# Nanobody mutations at the interface with a DUF1491 protein

The target was a DUF1491 domain-containing protein from Alphaproteobacteria.

Target sequence: MSLKAKMIVDIIRWSLERQGIQVYIEHKGDSDAGAIFIKHDKGGGLYDVYHRVNDNNIGKKIQFLKTFKEENLNIFFKKQTDIDGDLWLIEVVSKGFDLHSLFLKQDL

Starting nanobody, numbered sequentially along the chain: QVQLVESGGGLVRPGGSLRLSCAASGSDFSTYAYGWYRQAPGKQRELVARIYVLSITEYADSVKGRFTISRDNAKNAVYLQMNSLKPEDTAVYYCNAQTVLSLDPDYWGQGTQVTVSS

Predicted structure:
Amino acid sequence: MSLKAKMIVDIIRWSLERQGIQVYIEHKGDSDAGAIFIKHDKGGGLYDVYHRVNDNNIGKKIQFLKTFKEENLNIFFKKQTDIDGDLWLIEVVSKGFDLHSLFLKQDL
Amino acid sequence: QVQLVESGGGLVRPGGSLRLSCAASGSDFSTYAYGWYRQAPGKQRELVARIYVLSITEYADSVKGRFTISRDNAKNAVYLQMNSLKPEDTAVYYCNAQTVLSLDPDYWGQGTQVTVSS
């Protein structure tokens, strides 16, 4: 089963915003096949970053990549967008919210 | 909290059609994603179709083009239109409700039998 990238982004935004969590589209990607990165602003200049993997053996699944300090994250995403201008970058802003557990449970 | 009751199963010949219904009660219907799952004897339960909030849909490859999931918010109902049925579609079909990106538990119906046979 395969959803278009924009549909996945829309589902994520709707689902988190209805829970009172602010979600921003920082970089708009290709609506059909754009890669998806999600950064979670945990506060204190720390970000957890997730990447959606296209893995048919276990379904399409958002995976934790790494925790970054803000400066290192900005460098990382500049490099990613220079290589692939079609990627989506979505920011989730919520201190103390356990986004990791939600992505482990959800098969998107 | 939601309660789910499936109906519309039965015996049908290959090539035939059935429409399954899932009545949802006891919650905010529009806030859930709904899925139809099926389980054949001796096999694991598998996702057949899911309809998300915003009416975005996805299908198992084995049913794509033959089955259609839909929802009716006014009737608090989810449907699975099954066309061009095959013996391989024989299974108990379950309705599922989930809150996407939430730790809330899933809700399941008790299932309805679909048998595709001569």
């Amino acid at each position: 089963m395969s959803l278009k990238a924009k549909m996945i982004v829309d589902i994520i935004r709707w689902s988190l915003e209805r829970q009172g969590i602010q979600v921003y589209i920082e970089h708009k990607g290709d609506s059909d096949a754009g890669a998806i990165f999600i950064k979670h602003d945990k506060g204190g200049g720390l970000y957890d970053v997730y990447h959606r993997v296209n893995d048919n053996n276990i379904g399409k699944k958002i995976q934790f990549l790494k925790t970054f300090k803000e400066e290192n994250l900005n460098i990382f995403f500049k490099k990613q967008t220079d290589i692939d201008g079609d990627l989506w970058l979505i920011e989730v802003v919520s201190k103390g919210f356990d986004l990791h557990s939600l992505f482990l449970k959800q098969d998107l | 909290q939601v309660q789910l009751v499936e109906s519309g199963g039965g015996l049908v010949r290959p090539g035939g059609s059935l429409r399954l219904s899932c009545a949802a009660s006891g919650s905010d219907f529009s806030t859930y994603a709904y899925g139809w799952y099926r389980q054949a004897p001796g096999k694991q339960r598998e996702l057949v179709a899911r309809i998300y909030v915003l009416s975005i849909t996805e299908y198992a490859d084995s049913v794509k083009g033959r089955f259609t999931i839909s929802r009716d918010n006014a009737k608090n109902a989810v449907y699975l239109q099954m066309n061009s049925l095959k013996p391989e579609d024989t299974a108990v079909y379950y309705c599922n409700a989930q809150t996407v990106l939430s730790l809330d538990p899933d809700y399941w119906g008790q299932g309805t039998q679909v048998t595709v046979s001569s």

All structures and binding effects described here were predicted by computation, and none was measured.

## CDR3 and CDR2 side chains

The first design, D106Y in CDR3, was less likely to bind than the starting nanobody, by the model. The binder's Asp106 had lain at the edge of contact with target Lys105, and the mutant could not be placed reliably on the target. Tyrosine may have forfeited an attraction between opposite charges.

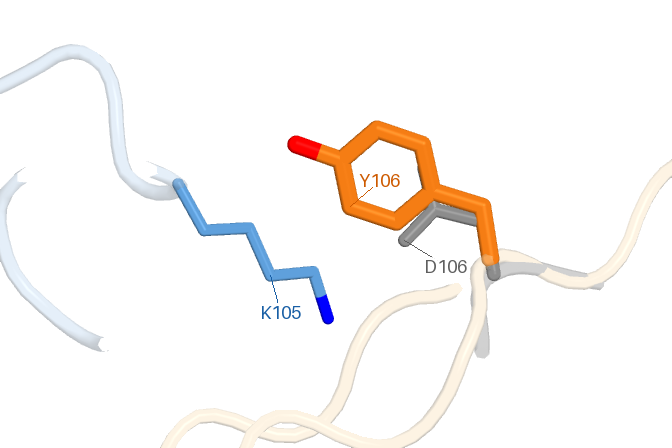
D106Y is overlaid on the earlier pose near target Lys105, with the old side chain in gray, the new one in orange and target residues in blue. Only one of the repeated predictions is pictured each time, with dashes for its possible hydrogen bonds; some don't hold up in repeat predictions, and the text doesn't count them.

With I56D in CDR2, the model judged binding far less likely. The binder's Ile56 had rested against Met7 and Ile11 on a target helix, and no dependable pose emerged with aspartate. Burying a carboxylate against nonpolar side chains strips away its water without supplying a partner, a probable cause of the loss.

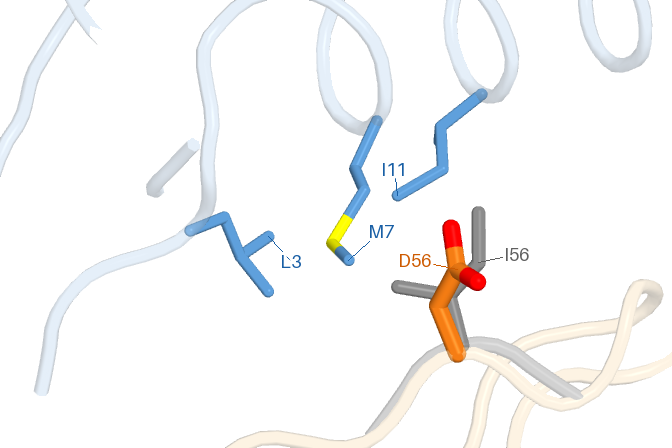
I56D is superimposed on the earlier pose beside target Leu3, Met7 and Ile11.

Combining Y52F, V100I and D106S also made binding much less likely in the model. In the incumbent, still the starting nanobody, Tyr52 met target Leu3, Ile11 and Leu108, Val100 met target Ser15, and Asp106 grazed target Lys105. The mutations removed a hydroxyl, added a carbon and deleted a charge, respectively. The resulting pose was uncertain, and their effects could not be separated.

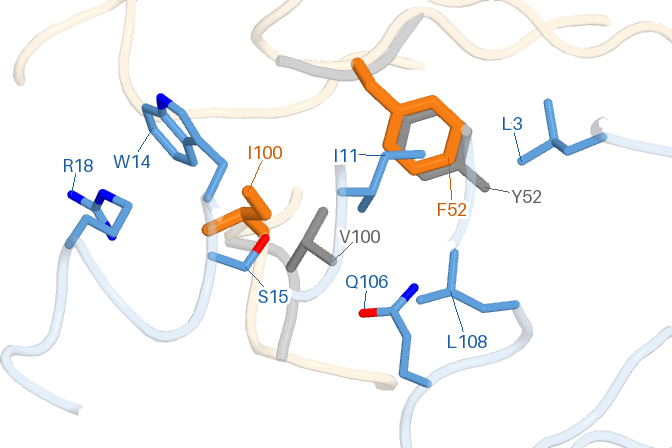
V100I and Y52F are laid onto the earlier pose, with target Leu3, Ile11, Ser15, Gln106 and Leu108 among the residues drawn.

L101A, in CDR3, left the nanobody far less likely to bind, according to the model. The binder's Leu101 had nestled among target Ile12, Ser15, Leu16, Leu102, Phe103 and Gln106, while its backbone hydrogen-bonded to target Gln19 and Gln106. The alanine design had no reliable pose. Alanine retains the same backbone groups, so the loss suggested that the leucine side chain was a hydrophobic anchor, filling space that a methyl group could not.

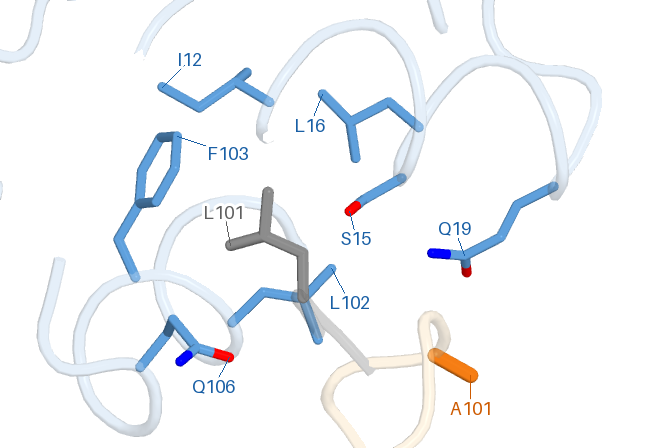
L101A is overlaid on the earlier pose amid target Ile12, Ser15, Leu16, Gln19, Leu102, Phe103 and Gln106.

The T99L design was far more likely to bind, by the model, and became the incumbent. Like the threonine before it, the binder's Leu99 only skirted target Arg18 and Gln106, so its own contacts did not explain the gain. Elsewhere, Thr31 in CDR1 came into contact with target Trp14. Leucine may have acted indirectly, by changing how the loops sat.

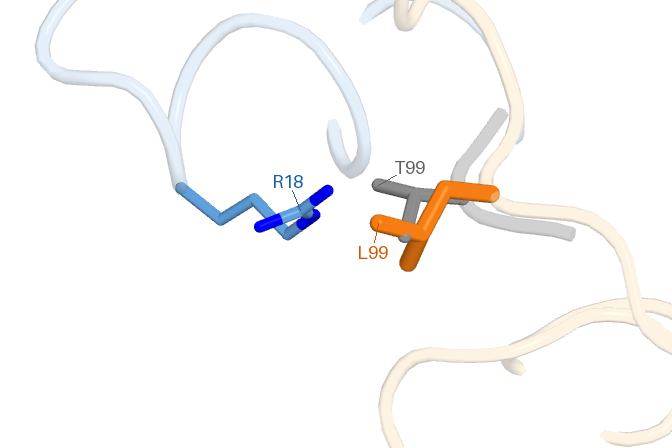
T99L is shown next to target Arg18.

L54Y, E58K and L101W together made modelled binding far less likely. In the incumbent, Leu54 lay against target Asp10 and Trp14, Glu58 against target Met1 and Leu3, and Leu101 in its largely hydrophobic pocket. The new design could not be positioned with confidence. Tryptophan may have been too bulky for that pocket, although the added ring at 54 and the charge reversal at 58 could also have contributed.

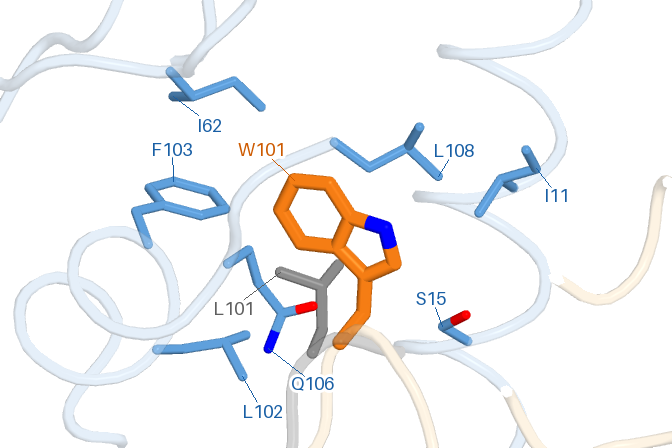
L101W is shown with nearby target residues, including Ile11, Ser15, Leu102, Phe103 and Gln106.

A design carrying R50Y, Y52V and S102E was likewise much less likely to bind in the model. The binder's Arg50 had been just within reach of target Asp107, Tyr52 had covered target Leu3, Ile11 and Leu108, and the backbone of Ser102 had hydrogen-bonded to target Lys105. No trustworthy pose remained. Losing a positive charge near an aspartate and shrinking an aromatic ring to valine were both plausible causes, but no mutation was isolated.

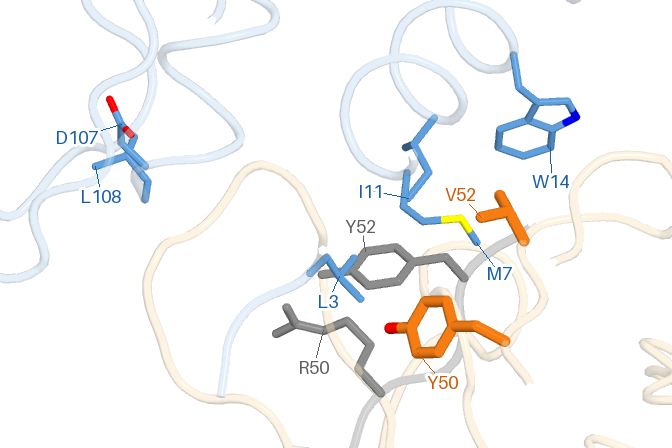
Y52V and R50Y are shown facing target residues that include Leu3, Ile11, Asp107 and Leu108.

## The target's N-terminus and the Trp14 face

E58L, in CDR2, made binding more likely, by the model, and joined T99L in the incumbent. The binder's Glu58 had touched target Met1 and Leu3; leucine kept these neighbours and added Ser2. A nonpolar side chain probably suited the methionine and leucine better than a carboxylate did. Across the interface, the binder's Asp106 also formed a salt bridge with target Lys105.

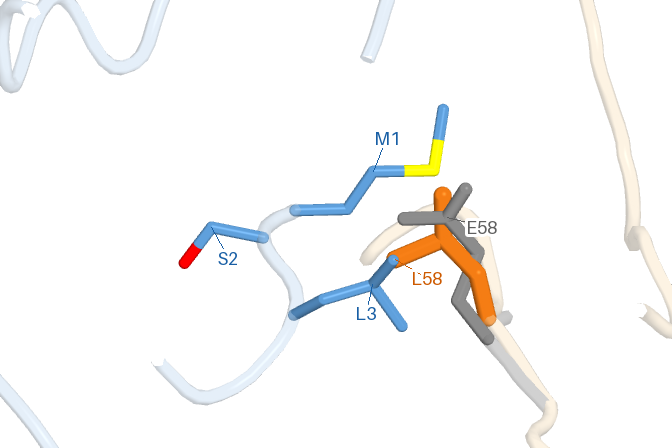
E58L is shown against target Met1, Ser2 and Leu3.

T31Y, in CDR1, left the predicted likelihood of binding about the same and was not retained. Threonine and tyrosine both contacted target Trp14 and Arg18, so the ring found no new partner. The salt bridge from the binder's Asp106 to target Lys105 disappeared without an evident net cost.

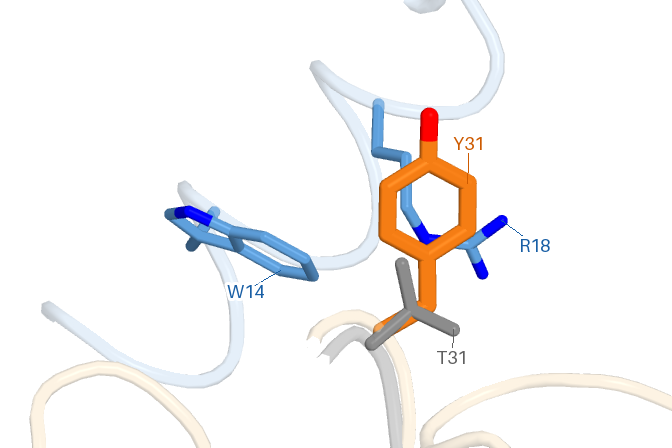
T31Y is shown beside target Trp14 and Arg18.

The T31I design was about as likely to bind as the incumbent, by the model, and was also set aside. Isoleucine met the same target residues, Trp14 and Arg18. Since polar, aromatic and aliphatic side chains fared alike, binder position 31 appeared tolerant.

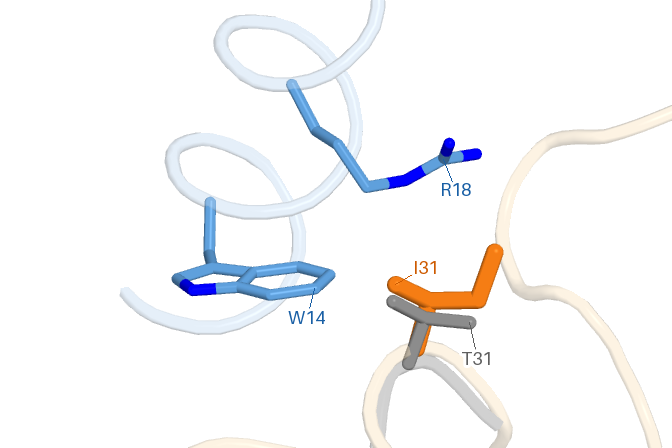
T31I is shown alongside target Trp14 and Arg18.

Y59Q, in CDR2, made no appreciable difference to the modelled chance of binding, and the incumbent stood. Both tyrosine and glutamine only brushed target Met1, consistent with a peripheral position. Target Arg18 exchanged partners, gaining the binder's Leu99 and losing its Thr31.

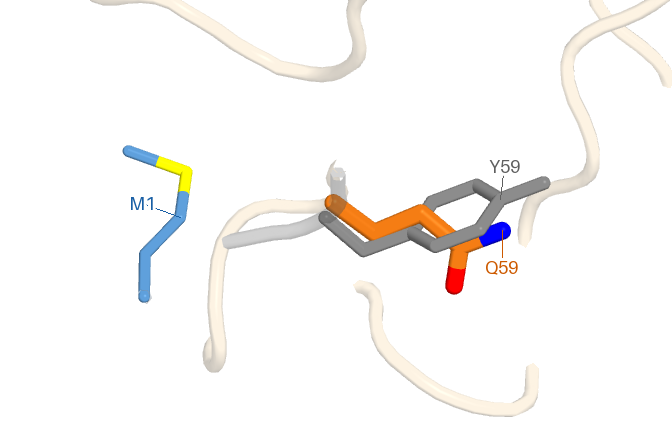
Y59Q is shown near target Met1.

With Y52F, L58F and L103V, the nanobody was less likely to bind, the model indicated. Its Phe52 kept target Ile11 and Leu108 but lost Leu3. Phe58 kept target Leu3 but exchanged Met1 and Ser2 for Asn57 and Ile58, and the binder's framework Leu47 likewise moved from target Met1 to Ile58. Where the binder's Leu103 had rested on target Ser101 and Leu102, valine only grazed target Leu102 and Lys105. The binder's Val100 gained target Gln106, but its Asp106 lost the salt bridge. A looser hold on the target's N-terminus and the shorter side chain at 103 may both have mattered.

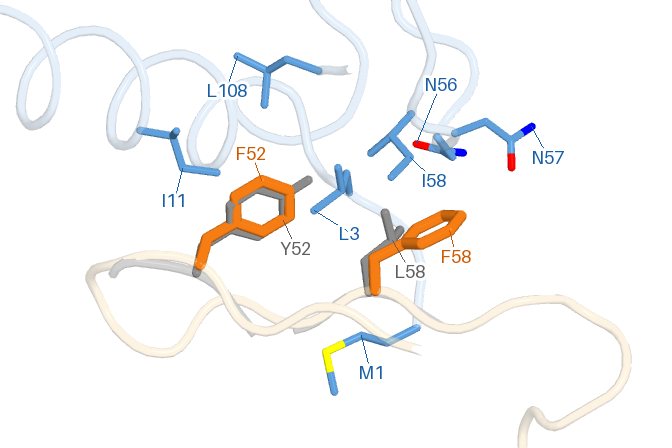
L58F and Y52F are shown with target residues including Met1, Leu3, Ile11, Asn57, Ile58 and Leu108.

For L54F, in CDR2, the model found binding about equally likely, and leucine was kept. Phenylalanine lay against target Asp10 and Trp14 just as leucine had. The site evidently had room for a ring, but placing one beside the tryptophan brought no predicted advantage.

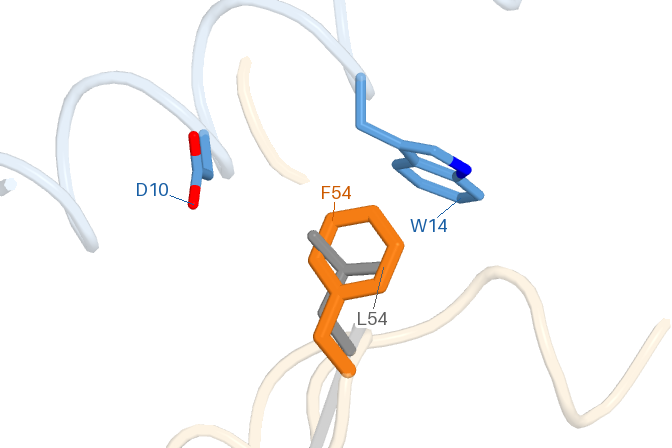
L54F is shown next to target Asp10 and Trp14.

## The Ile11 helix and the target's C-terminal segment

T31I, V100I and D104E together produced a design more likely to bind, by the model, and all were carried into the incumbent. The binder's Ile31 retained target Trp14 and Arg18. Its Ile100 reached target Ile11 and Gln106 as well as Ser15, valine's partner. Glu104 preserved the backbone hydrogen bond to target Lys105, while the binder's Ser102 lost its own bond to that residue.

Because T31I alone had been neutral, fuller packing by Ile100 was an attractive explanation, but it was not separated from D104E or from a joint effect. V100I had also been present in the earlier, much poorer design with Y52F and D106S, so it did not guarantee a gain.

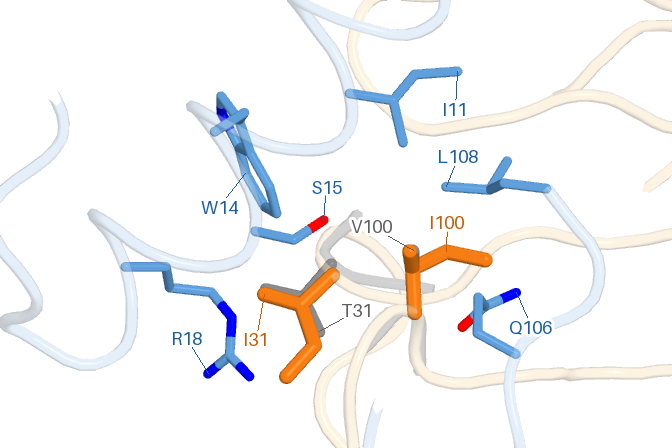
V100I and T31I are shown with target Ile11, Trp14, Ser15, Arg18, Gln106 and Leu108.

The model rated a design with Y52N, L103R and D106L far less likely to bind. The incumbent's Tyr52 had covered target Leu3, Ile11 and Leu108, its Leu103 had met target Ser101 and Leu102, and its Asp106 had paired with target Lys105. The mutant lacked a reliable pose. Polar groups had replaced hydrophobic packing and the salt bridge was no longer possible, any of which could have contributed.

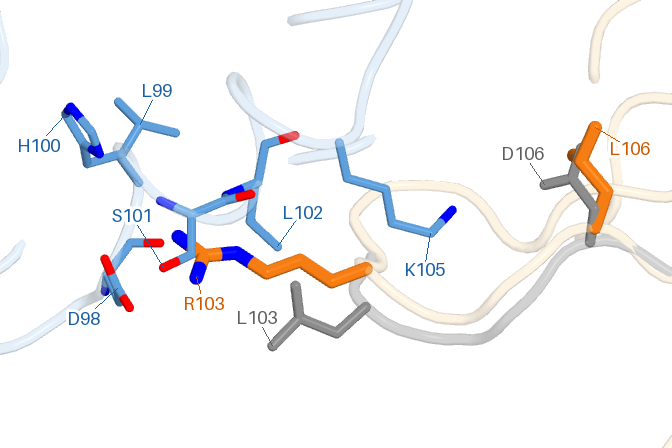
L103R and D106L are superimposed on the earlier pose near target residues including Ser101, Leu102 and Lys105.

I56G lowered the modelled likelihood of binding. Isoleucine had pressed against target Met7 and Ile11, whereas glycine only skimmed Leu3 and Met7. The binder's Leu47 lost target Met1, and its Leu58 lost target Leu3. New contacts from the binder's Leu54 to target Ile11 and Lys64 to target Met1 did not compensate, nor did the restored backbone bond from its Ser102 to target Lys105. Taken with I56D, this suggested that the site needed nonpolar bulk, and that a gap was less damaging than a negative charge.

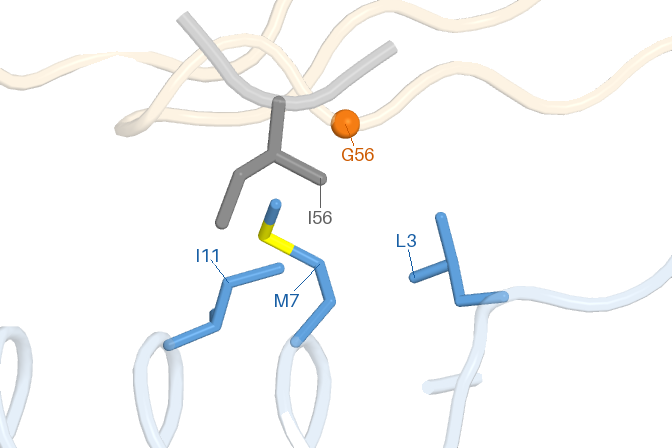
I56G is shown beside target Leu3, Met7 and Ile11.

R50Y, L99N and L101F yielded a design much less likely to bind, by the model. In the incumbent, Arg50 formed a salt bridge with target Asp107, Leu99 lay on the fringe of target Arg18 and Gln106, and Leu101 filled the pocket bounded by target Ile12, Leu16, Leu102 and Phe103. No pose could be assigned with confidence. The design lost a charge pair, gave up the beneficial leucine at 99 and put a rigid ring in the pocket, so the cause remained unresolved.

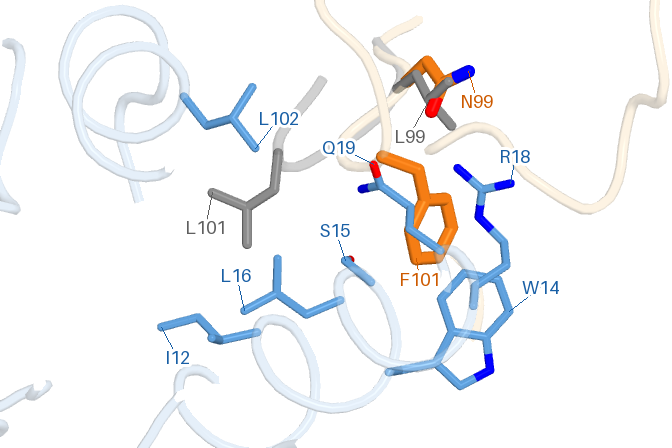
L101F and L99N are laid onto the earlier pose with target Ile12, Trp14, Ser15, Leu16, Arg18, Gln19 and Leu102.

## What the target wants from a binder

The best design carried T31I, E58L, T99L, V100I and D104E. By the model, it was far more likely to bind than the starting nanobody, and its interface was predicted with confidence.

Its sequence was: QVQLVESGGGLVRPGGSLRLSCAASGSDFSIYAYGWYRQAPGKQRELVARIYVLSITLYADSVKGRFTISRDNAKNAVYLQMNSLKPEDTAVYYCNAQLILSLEPDYWGQGTQVTVSS

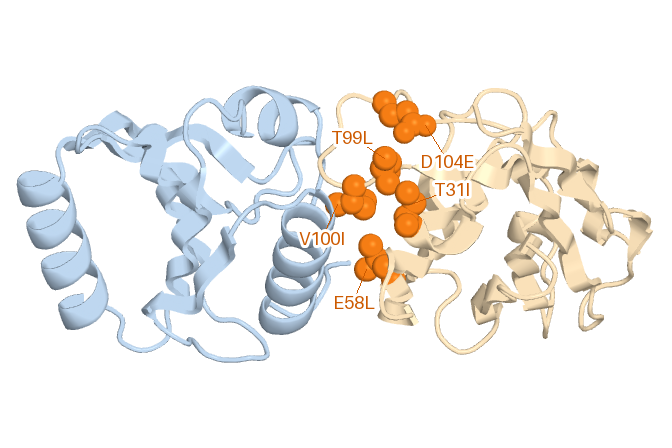
The whole final complex is shown with the target in pale blue, the binder in pale orange and the side chains that differ from the start as orange spheres.

The predictions favored a mainly hydrophobic interface, with binder Leu101 between the target's helices and Ile56 over target Met7 and Ile11. Leucine was preferred to glutamate at binder position 58, beside the target's N-terminus, and to threonine at 99, for reasons the contacts did not reveal. The best design also placed Tyr52 over target Leu3, Ile11 and Leu108, Ile100 against the Ile11 helix and Leu103 against target Leu102, although these positions were never varied alone.

Polar contacts gathered on the target's C-terminal segment. Binder Arg50 and Asp106 paired with target Asp107 and Lys105, respectively, binder Gln98 hydrogen-bonded to target Gln106, and the backbones of binder Leu101 and Glu104 added further bonds. Binder positions 31, 54 and 59 tolerated the single mutations tried, without predicted gain.

The predictions argued most directly against alanine at binder position 101, aspartate or glycine at 56, and tyrosine in place of Asp106. Aromatic residues at 101 and replacements of Arg50, Tyr52 or Leu103 appeared only in poorer designs with several mutations, so the model favored avoiding them too, though less conclusively.